Target, nucleoside 2-deoxyribosyltransferase from Pseudomonadota (possibly one domain of it): MRRIYLAGPMTGLPQLNFPAFHAEAARLRALGYDVVNPAELNPNPNTSWQTCMRVDIRELVTCDAVAMLPGWTSSHGATLEHACAVQCGMEVVLASNILSPRQELGAERAEVCHA
Starting antibody, heavy and light variable domains, each chain numbered sequentially: VH: QVQLQQSGAELVKPGASVKLSCKASGYTSTDATIYWVKQRPGQGLEWIGEIFEPIGTTNFNEKFKSKATLTVDKSSSTAYMQLSSLTSEDSAVYYCTRQRANIYWGQGTLVTVSA VL: DIQMTQSPASLSVSVGETVTITCRASENIENVLAWYQQKQGKSPQLLVYAASSLEDGVPSRFSGSGSGTQYSLKINSLQSEDFGSYYCQHGYTRPLTFGGGTKLEIK

Modelled complex:
């Protein structure tokens, strides 16, 4: 899991929940992950929901995993992204469960495998 | 600046139906979630259900699923809630709230069900 | 459904006192919680969202805290305009239930 898309509620929350997305993106990046943050993809709060969804889905399908923010089950966009990720065979996790630094599988695993 | 204007007070007989309206002015985006809240005199707030304007999907508290019908008219920026088969338990103030980046509440509509 | 248990149901206090209202969720709601103030005869007004973030224009004497299943709204140096009812609401899963409310009365 290297490239992670953040999914969570935006519409219906103050500031479109951008502070929560930015905080979580910062946390996961500090753990070494490559994070796709929809609040960075669509920074203008006046952009229509359907325009945002088109951009978001395009980026979502480039990711290895989707990390679900709190309240995602009550979000129309996040539940669509979740379903898309499941149907595309992506890894699906709760963002709050990602506590460990990114693993460098190639280089680090080659050493473990018998250096 | 968004303002929500709800329809005027209703005095109705048991068994009738009533259709409440909630009109947004000032900002006319069709990307909000609109939900409705019931408050009986001297009592707390109950979440009735929601309608997601971009695609018209609805979700309800199970308690109100057979009681309330939610619709939107995007062209007039007006949301509607129809309450059916009215009883005295339906006598309450009903609020609409429009939620996107900012959260706006209507002034409430009093519904009185009396024989 | 997630049940929100709010306490106390009512509270009588003097201007200048500090008040704490609590809300317990039946499940972990991961800080997806709002606090509303409702003055008599008025619609509810958002005070706090995401458990601890103040809505714009809300005086700094209000603060929200908590995590998991336990949440609080604190009002420091109570003002006469703060009386009314207070409600928590989760946004974690549908239905988006409210707490039972706390009526704050000026002694």
């Amino acid at each position: 899991m290297r490239r992670i898309y953040l999914a969570g509620p935006m519409t219906g929350l103050p500031q479109l929940n951008f502070p929560a997305f930015h905080a979580e993106a910062a946390r996961l990046r500090a753990l070494g992950y490559d994070v796709v943050n929809p609040a960075e993809l669509n920074p203008n709060p006046n952009t229509s929901w359907q325009t945002c969804m088109r951009v978001d889905i395009r980026e979502l399908v480039t990711c290895d995993a989707v990390a679900m923010l709190p309240g995602w089950t009550s979000s129309h966009g996040a539940t669509l992204e979740h379903a898309c990720a499941v149907q595309c065979g992506m890894e699906v996790v709760l963002a709050s469960n990602i506590l460990s630094p990114r693993q460098e599988l190639g280089a680090e695993r080659a050493e473990v495998c018998h250096a | 600046q968004v303002q929500l204007q709800q329809s005027g007070a209703e005095l109705v007989k048991p068994g009738a139906s009533v259709k409440l309206s909630c009109k947004a002015s000032g900002y006319t985006s069709t990307d909000a979630t609109i939900y409705w809240v019931k408050q009986r005199p001297g009592q707390g707030l109950e979440w009735i259900g929601e309608i997601f304007e971009p695609i018209g999907t609805t979700n309800f508290n199970e308690k109100f699923k057979s009681k309330a019908t939610l619709t939107v008219d995007k062209s007039s920026s007006t949301a509607y809630m129809q309450l059916s088969s009215l009883t005295s338990e339906d006598s309450a103030v009903y609020y609409c709230t429009r939620q996107r980046a900012n959260i706006y509440w209507g002034q409430g509509t009093l519904v009185t069900v009396s024989a | 459904d997630i049940q929100m248990t709010q306490s106390p149901a009512s509270l009588s206090v003097s201007v200048g006192e500090t008040v704490t209202i609590t809300c317990r969720a039946s499940e972990n709601i991961e800080n997806v919680l709002a606090w509303y103030q409702q003055k008599q005869g008025k619609s509810p007004q958002l005070l706090v969202y995401a458990a601890s973030s103040l809505e714009d224009g809300v005086p700094s004497r209000f603060s929200g805290s908590g995590s998991g299943t336990q949440y609080s709204l604190k009002i420091n140096s109570l003002q006469s305009e703060d009386f009314g009812s207070y409600y928590c609401q989760h946004g974690y899963t549908r239905p988006l239930t409210f707490g039972g409310g706390t009526k704050l009365e000026i002694k």
Every structure and outcome here is computed by a structure prediction model; no assay has measured any of them.

Problem: The starting design is the first baseline. In its third light-chain loop, CDR-L3, what would light Tyr92→Leu / light Arg94→Gln do?

Solution: The pair is predicted to be strongly harmful, and the baseline stays. In the baseline, light Tyr92 packs on the target's Pro70 and its backbone hydrogen-bonds to Thr73. The light Arg94 side chain hydrogen-bonds to His76 and to the backbone of Thr73 and Ser74. With both substitutions the model finds no settled pose. Losing an aromatic ring and a positive charge together may be the reason, but the two effects cannot be separated.

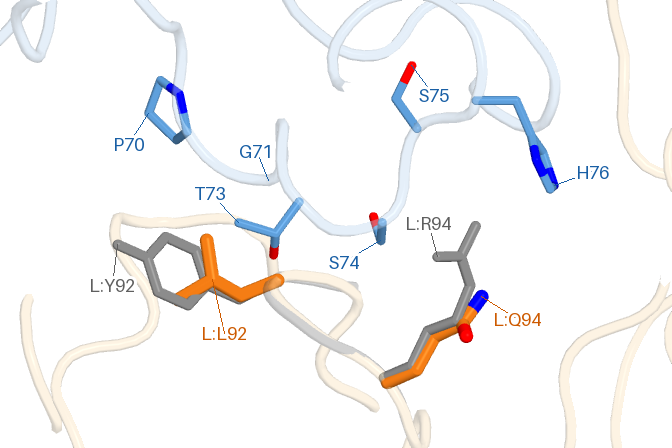
Light Arg94→Gln and light Tyr92→Leu laid onto the baseline's pose, near the target's Pro70, Thr73, Ser74 and His76, with old side chains gray, new ones orange and target residues blue. Throughout, dashed lines are the polar contacts of just the one model drawn; a bond that most other predictions lack is treated as absent in the text.

Problem: Now the heavy chain, still on the starting design. What happens with heavy Pro54→Ile in CDR-H2 / heavy Gln99→Leu in CDR-H3?

Solution: This design, too, is predicted to be strongly harmful, so the baseline is unchanged. Heavy Pro54 packs on the target's Trp49, while heavy Gln99 packs on Gly12 and pairs with it backbone to backbone. The variant has no reliable pose. Both new side chains are greasy, and Leu99 gives up a polar group, but the contacts alone don't explain so large a loss.

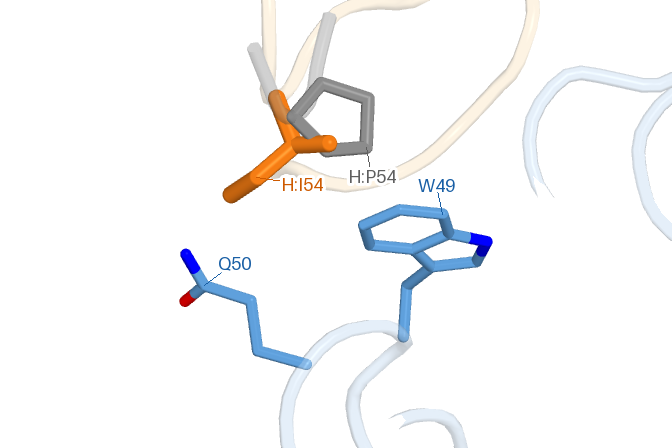
Heavy Pro54→Ile beside the target's Trp49 and Gln50.

Problem: Would heavy Thr57→Lys in CDR-H2 / light Arg94→Leu in CDR-L3 suit the same baseline better?

Solution: No; the prediction is again strongly harmful, and the starting design remains the baseline. Heavy Thr57 packs on the target's His76, which light Arg94 also reaches with a hydrogen bond. No trustworthy pose emerges for the variant. Lys57 puts a long, charged chain where a small one sat, and Leu94 cannot replace Arg94's hydrogen bonds; either might contribute.

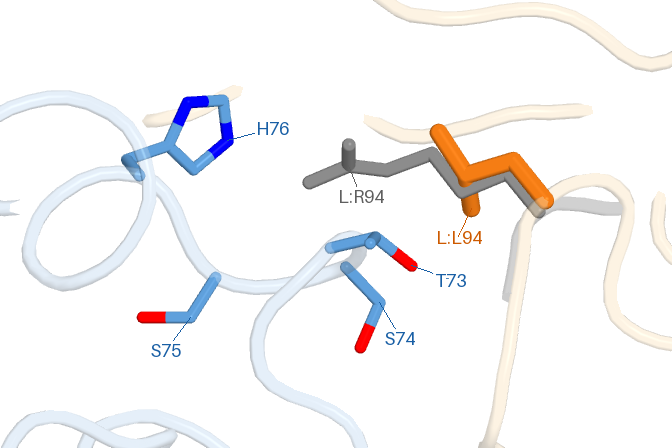
Light Arg94→Leu laid onto the baseline's pose, near the target's Thr73, Ser74, Ser75 and His76.

Problem: Consider heavy Asp31→Ser in CDR-H1 / heavy Pro54→Leu in CDR-H2. Can the baseline absorb both?

Solution: The design is predicted to be strongly harmful and is not carried forward. Both original residues meet the target's Trp49: Asp31 packs on it and on Ser48, and its side chain hydrogen-bonds to the Trp49 backbone, while Pro54 packs on the ring. The model loses its confident placement. Ser31 is smaller and uncharged, which may weaken this corner, though Leu54 could be equally responsible.

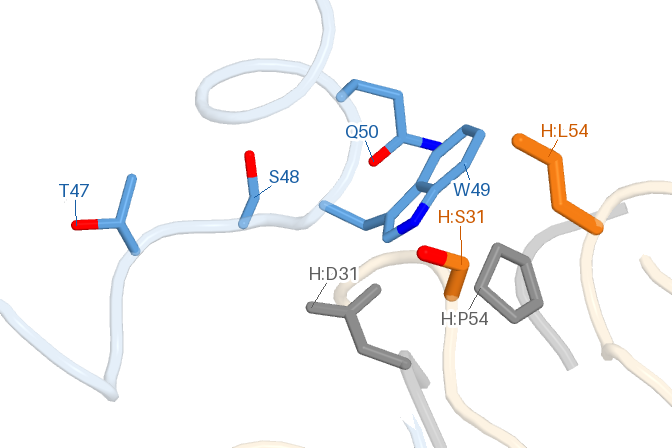
Heavy Asp31→Ser and heavy Pro54→Leu near the target's Thr47, Ser48, Trp49 and Gln50.

Problem: What if Asp31 stays, and the substitutions are heavy Ala32→Ser in CDR-H1 / heavy Pro54→Leu?

Solution: The outcome is still predicted to be strongly harmful, leaving the starting design as the baseline. Heavy Ala32 only grazes the target's Thr11, so it has little contact to lose, whereas Pro54 packs on Trp49. Once more, the pose is unsettled. Suspicion falls on Leu54, which might fit Trp49 less well than the compact proline, but no design tests it alone.

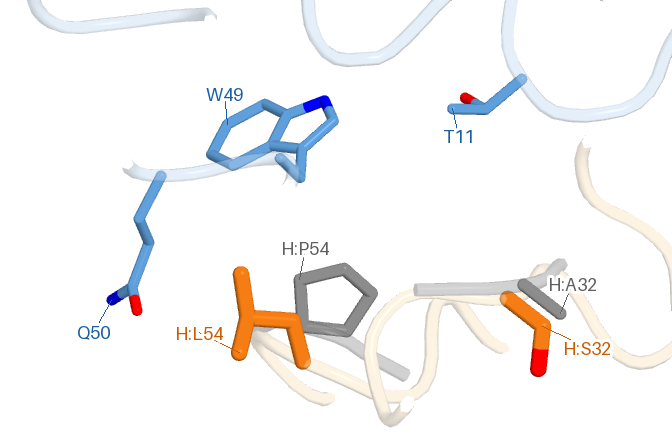
Heavy Pro54→Leu and heavy Ala32→Ser near the target's Thr11, Trp49 and Gln50.

Problem: Back in CDR-L3, what does light Gly91→Tyr / light Arg94→Leu do?

Solution: This design is predicted to be helpful and becomes the new baseline. Light Gly91 offers only a backbone hydrogen bond to the target's Ser74; Tyr91 packs on Leu13. Leu94 drops Arg94's hydrogen bonds but still packs on Ser74. Elsewhere, light Glu30 loses its hydrogen bond to Ser96. A plausible reading is that the new aromatic surface on Leu13 outweighs the lost polar contacts. Leu94 is therefore tolerable in this setting, although it appeared in a failing pair before.

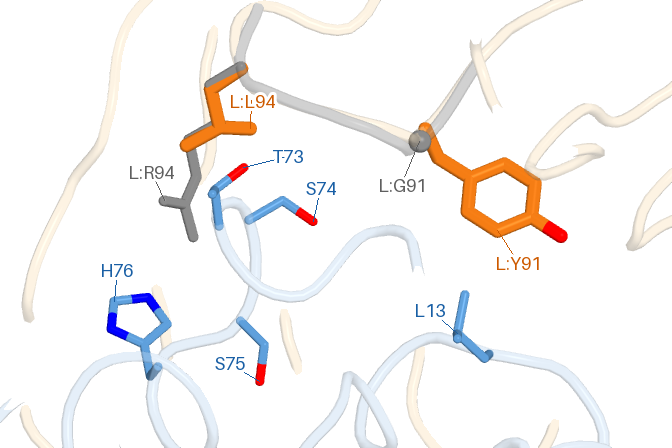
Light Arg94→Leu and light Gly91→Tyr near the target's Leu13, Thr73, Ser74 and His76.

Problem: On this new baseline, how do two conservative trims fare: heavy Ile103→Val in CDR-H3 / light Glu30→Asp in CDR-L1?

Solution: Together they are predicted to be harmful, so the baseline holds. Heavy Ile103 packs on the target's Pro14, and the shorter Val103 hardly reaches it. Light Asp30 still packs on Pro70, as Glu30 did. The thinner contact with Pro14 is the likelier cause, though the pair leaves this unproven.

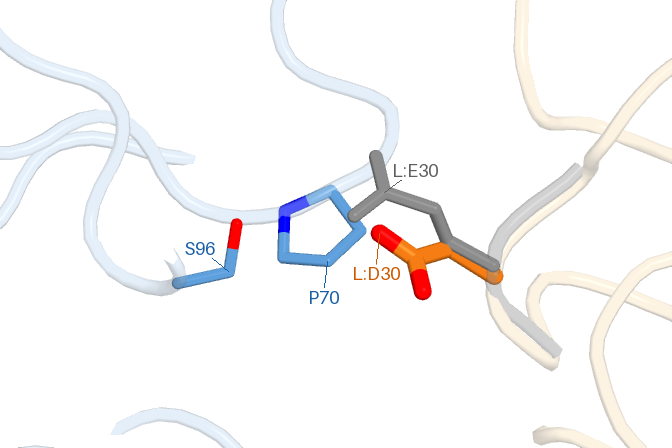
Light Glu30→Asp near the target's Pro70 and Ser96.

Problem: What follows from heavy Thr33→Tyr in CDR-H1 / heavy Asn102→Asp in CDR-H3?

Solution: The design is predicted to be strongly helpful and takes over as the baseline. Heavy Thr33 scarcely meets the target's Thr11; Tyr33 packs on it, and its side chain hydrogen-bonds to the His76 backbone. Residue 102 has no steady target contact before or after. Tyr33's size, ring and hydroxyl probably supply much of the gain, but Asp102 was not tested separately.

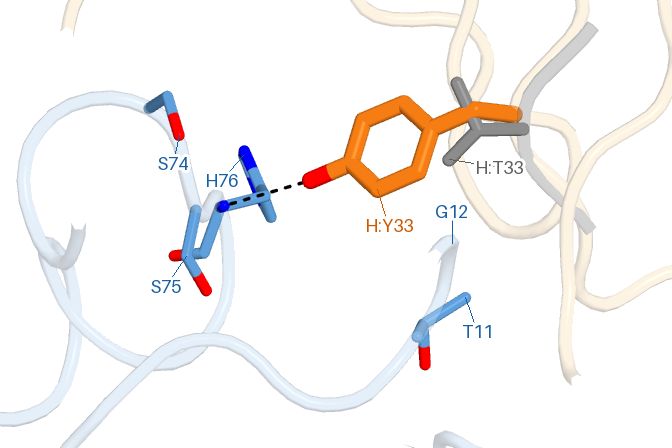
Heavy Thr33→Tyr near the target's Thr11, Gly12, Ser74 and His76.

Problem: Suppose Tyr33 is returned to threonine while CDR-H3 changes too: heavy Tyr33→Thr / heavy Ala101→Ser?

Solution: This is predicted to be strongly harmful, and the baseline keeps Tyr33 and Ala101. Thr33 gives up the larger aromatic side chain. Heavy Ala101 packs on the target's Leu16 and pairs with Gln15 backbone to backbone; Ser101 adds a polar group there. The model offers no dependable pose, so the damage cannot be divided between them.

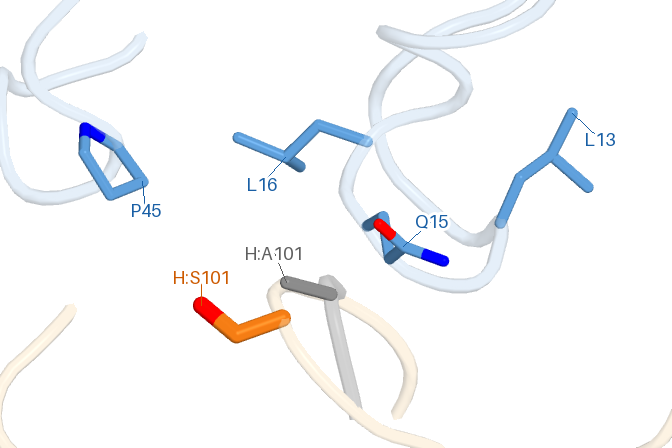
Heavy Ala101→Ser laid onto the baseline's pose, near the target's Leu13, Gln15, Leu16 and Pro45.

Problem: Could a small polar residue serve at position 33, in heavy Tyr33→Ser / light Val32→Gln, the latter in CDR-L1?

Solution: The pair is predicted to be harmful, and the baseline stands. Ser33 merely touches the target's Thr11 and loses the hydrogen bond to the His76 backbone. Gln32 still packs on Pro70, as Val32 did. Heavy Glu50 and Thr57 gain hydrogen bonds to His76, apparently without making up the difference. Ser33's small size is the likelier weakness.

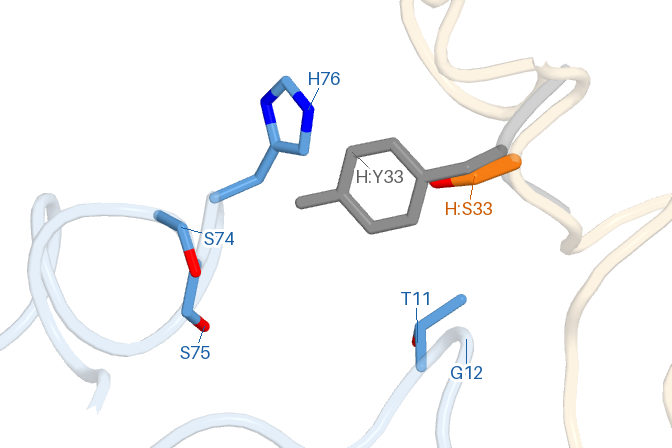
Heavy Tyr33→Ser near the target's Thr11, Gly12, Ser74 and His76.

Problem: Position 31 returns with a greasy side chain: heavy Asp31→Leu / heavy Pro54→Leu. Does it suit the Trp49 corner?

Solution: The design is predicted to be strongly harmful; the baseline is kept. Asp31's side chain hydrogen-bonds to the target's Trp49 backbone, something Leu31 cannot do. That loss may matter, but Leu54 is present again and the pose is not credible enough to show what either residue does.

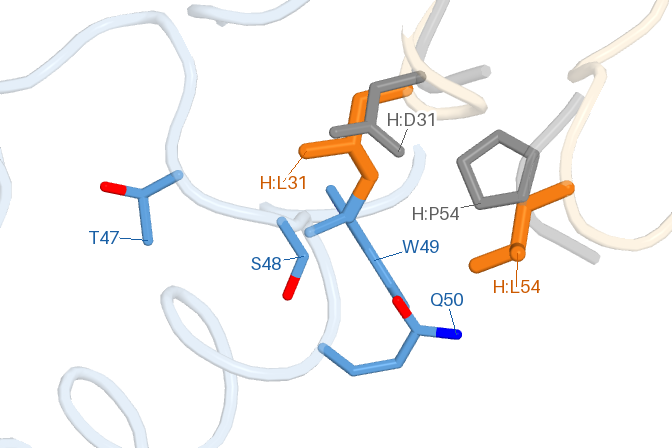
Heavy Asp31→Leu and heavy Pro54→Leu near the target's Thr47, Ser48, Trp49 and Gln50.

Problem: What about light Val32→Gln / light Tyr91→Thr, which leaves the heavy chain alone?

Solution: It is predicted to be strongly harmful and is set aside. Light Tyr91 packs on the target's Leu13, and its backbone hydrogen-bonds to Ser74. Thr91 has no aromatic ring to cover Leu13, a reasonable explanation for the loss of a stable pose. Gln32 kept its contact with Pro70 in an earlier design, but its share here is unknown.

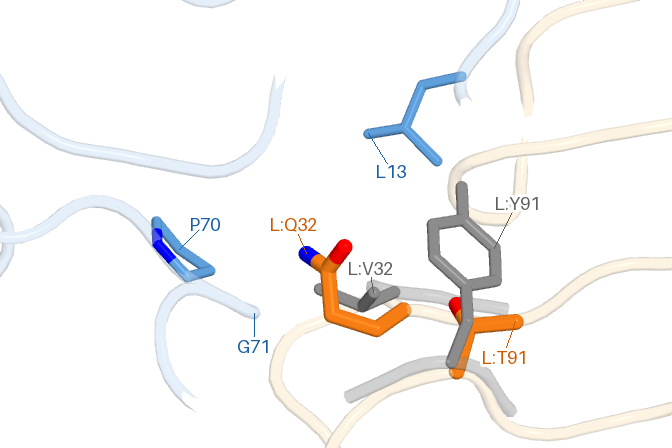
Light Tyr91→Thr and light Val32→Gln laid onto the baseline's pose, near the target's Leu13, Pro70 and Gly71.

Problem: Histidine is also a ring. Can it stand in for tyrosine in heavy Tyr33→His / heavy Thr57→Val?

Solution: The pair is predicted to be strongly harmful, so Tyr33 and Thr57 remain. His33 still packs on the target's Thr11 and hydrogen-bonds to its backbone, but the bond to the His76 backbone is gone. Val57 packs on His76 as Thr57 did. The lost bond may count, yet contacts this similar do not fully explain so large a drop.

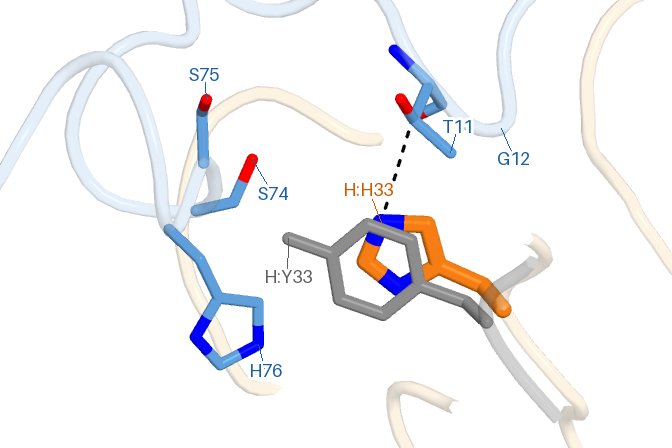
Heavy Tyr33→His near the target's Thr11, Gly12, Ser74 and His76.

Problem: How does the baseline respond to heavy Tyr33→Asn / light Leu94→Ala?

Solution: The response is predicted to be strongly harmful, and neither substitution is kept. Asn33 hydrogen-bonds to the target's Thr11 backbone but no longer packs there or bonds to the His76 backbone. Ala94 barely meets Ser74, where Leu94 packs. Both new side chains are smaller, so lost contact surface is a fair inference.

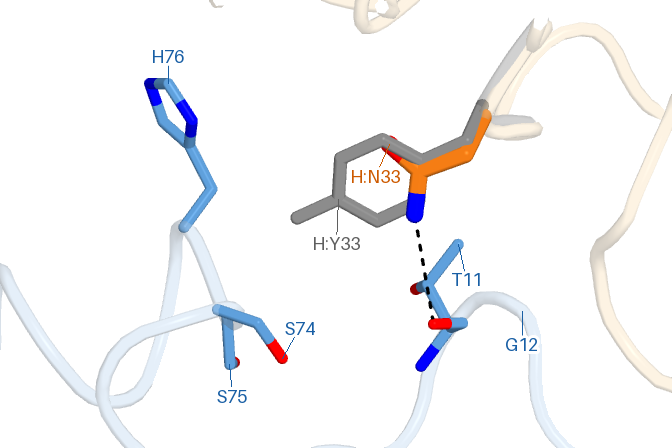
Heavy Tyr33→Asn near the target's Thr11, Gly12, Ser74 and His76.

Problem: Finally for CDR-H3, what does heavy Arg100→Tyr / heavy Ile103→Gly do?

Solution: This design is predicted to be strongly harmful, and the baseline is retained. Arg100's side chain hydrogen-bonds to the backbone of the target's Pro45 and Thr47; Tyr100 turns up at Ser74 instead. Gly103 loses the packing on Pro14, and Ala101 loses its contacts with Gln15 and Leu16. Removing a long charged chain and a greasy one together probably loosens the loop's hold, with neither singled out.

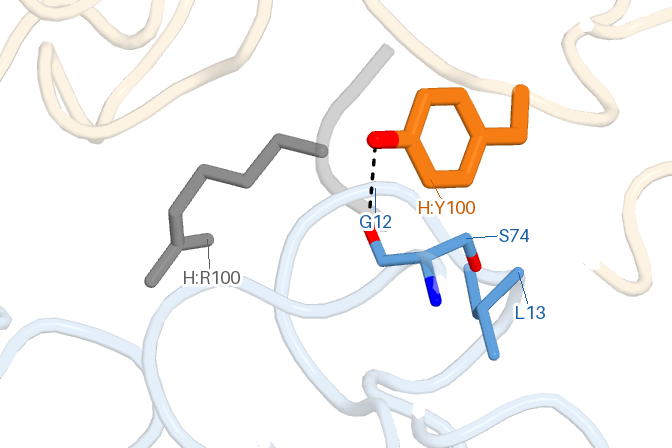
Heavy Arg100→Tyr, with the old binder laid onto the new pose, near the target's Gly12, Leu13 and Ser74.

The best design overall is thus the one carrying heavy Thr33→Tyr / heavy Asn102→Asp / light Gly91→Tyr / light Arg94→Leu, predicted to be far better than the start: VH: QVQLQQSGAELVKPGASVKLSCKASGYTSTDAYIYWVKQRPGQGLEWIGEIFEPIGTTNFNEKFKSKATLTVDKSSSTAYMQLSSLTSEDSAVYYCTRQRADIYWGQGTLVTVSA VL: DIQMTQSPASLSVSVGETVTITCRASENIENVLAWYQQKQGKSPQLLVYAASSLEDGVPSRFSGSGSGTQYSLKINSLQSEDFGSYYCQHYYTLPLTFGGGTKLEIK

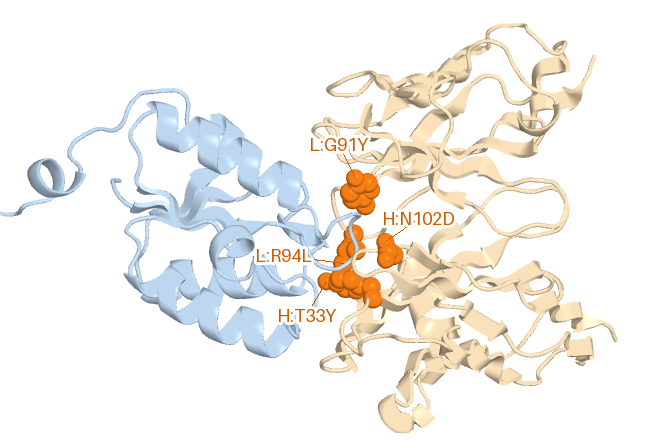
The whole complex, with the target in pale blue, the binder in pale orange and the side chains that differ from the start as orange spheres.

What does this target want from a binder? The predictions favor a large aromatic side chain at heavy 33 that packs on Thr11 and hydrogen-bonds to the His76 backbone: Thr, Ser, His and Asn all fall short there, though always with a partner substitution. They favor Tyr at light 91 against Leu13, with Leu at light 94 packing on Ser74. Around Trp49, they favor keeping acidic Asp31 and compact Pro54 on the heavy chain; every design replacing Pro54 fails, but none replaces it alone. In CDR-H3, long, positively charged Arg100 suits the exposed backbone of Pro45 and Thr47, small Ala101 sits against Leu16, and full-sized Ile103 covers Pro14. Heavy Phe52, which packs on Thr11, Trp49 and His76, was never varied, so its importance is inferred from contacts alone. The choices to avoid are shrinking the side chains at heavy 33 and 103, stripping the charge from heavy 31 or 100, and removing the ring at light 91. Because substitutions came in pairs, each of these remains a lead to test singly, not a settled rule.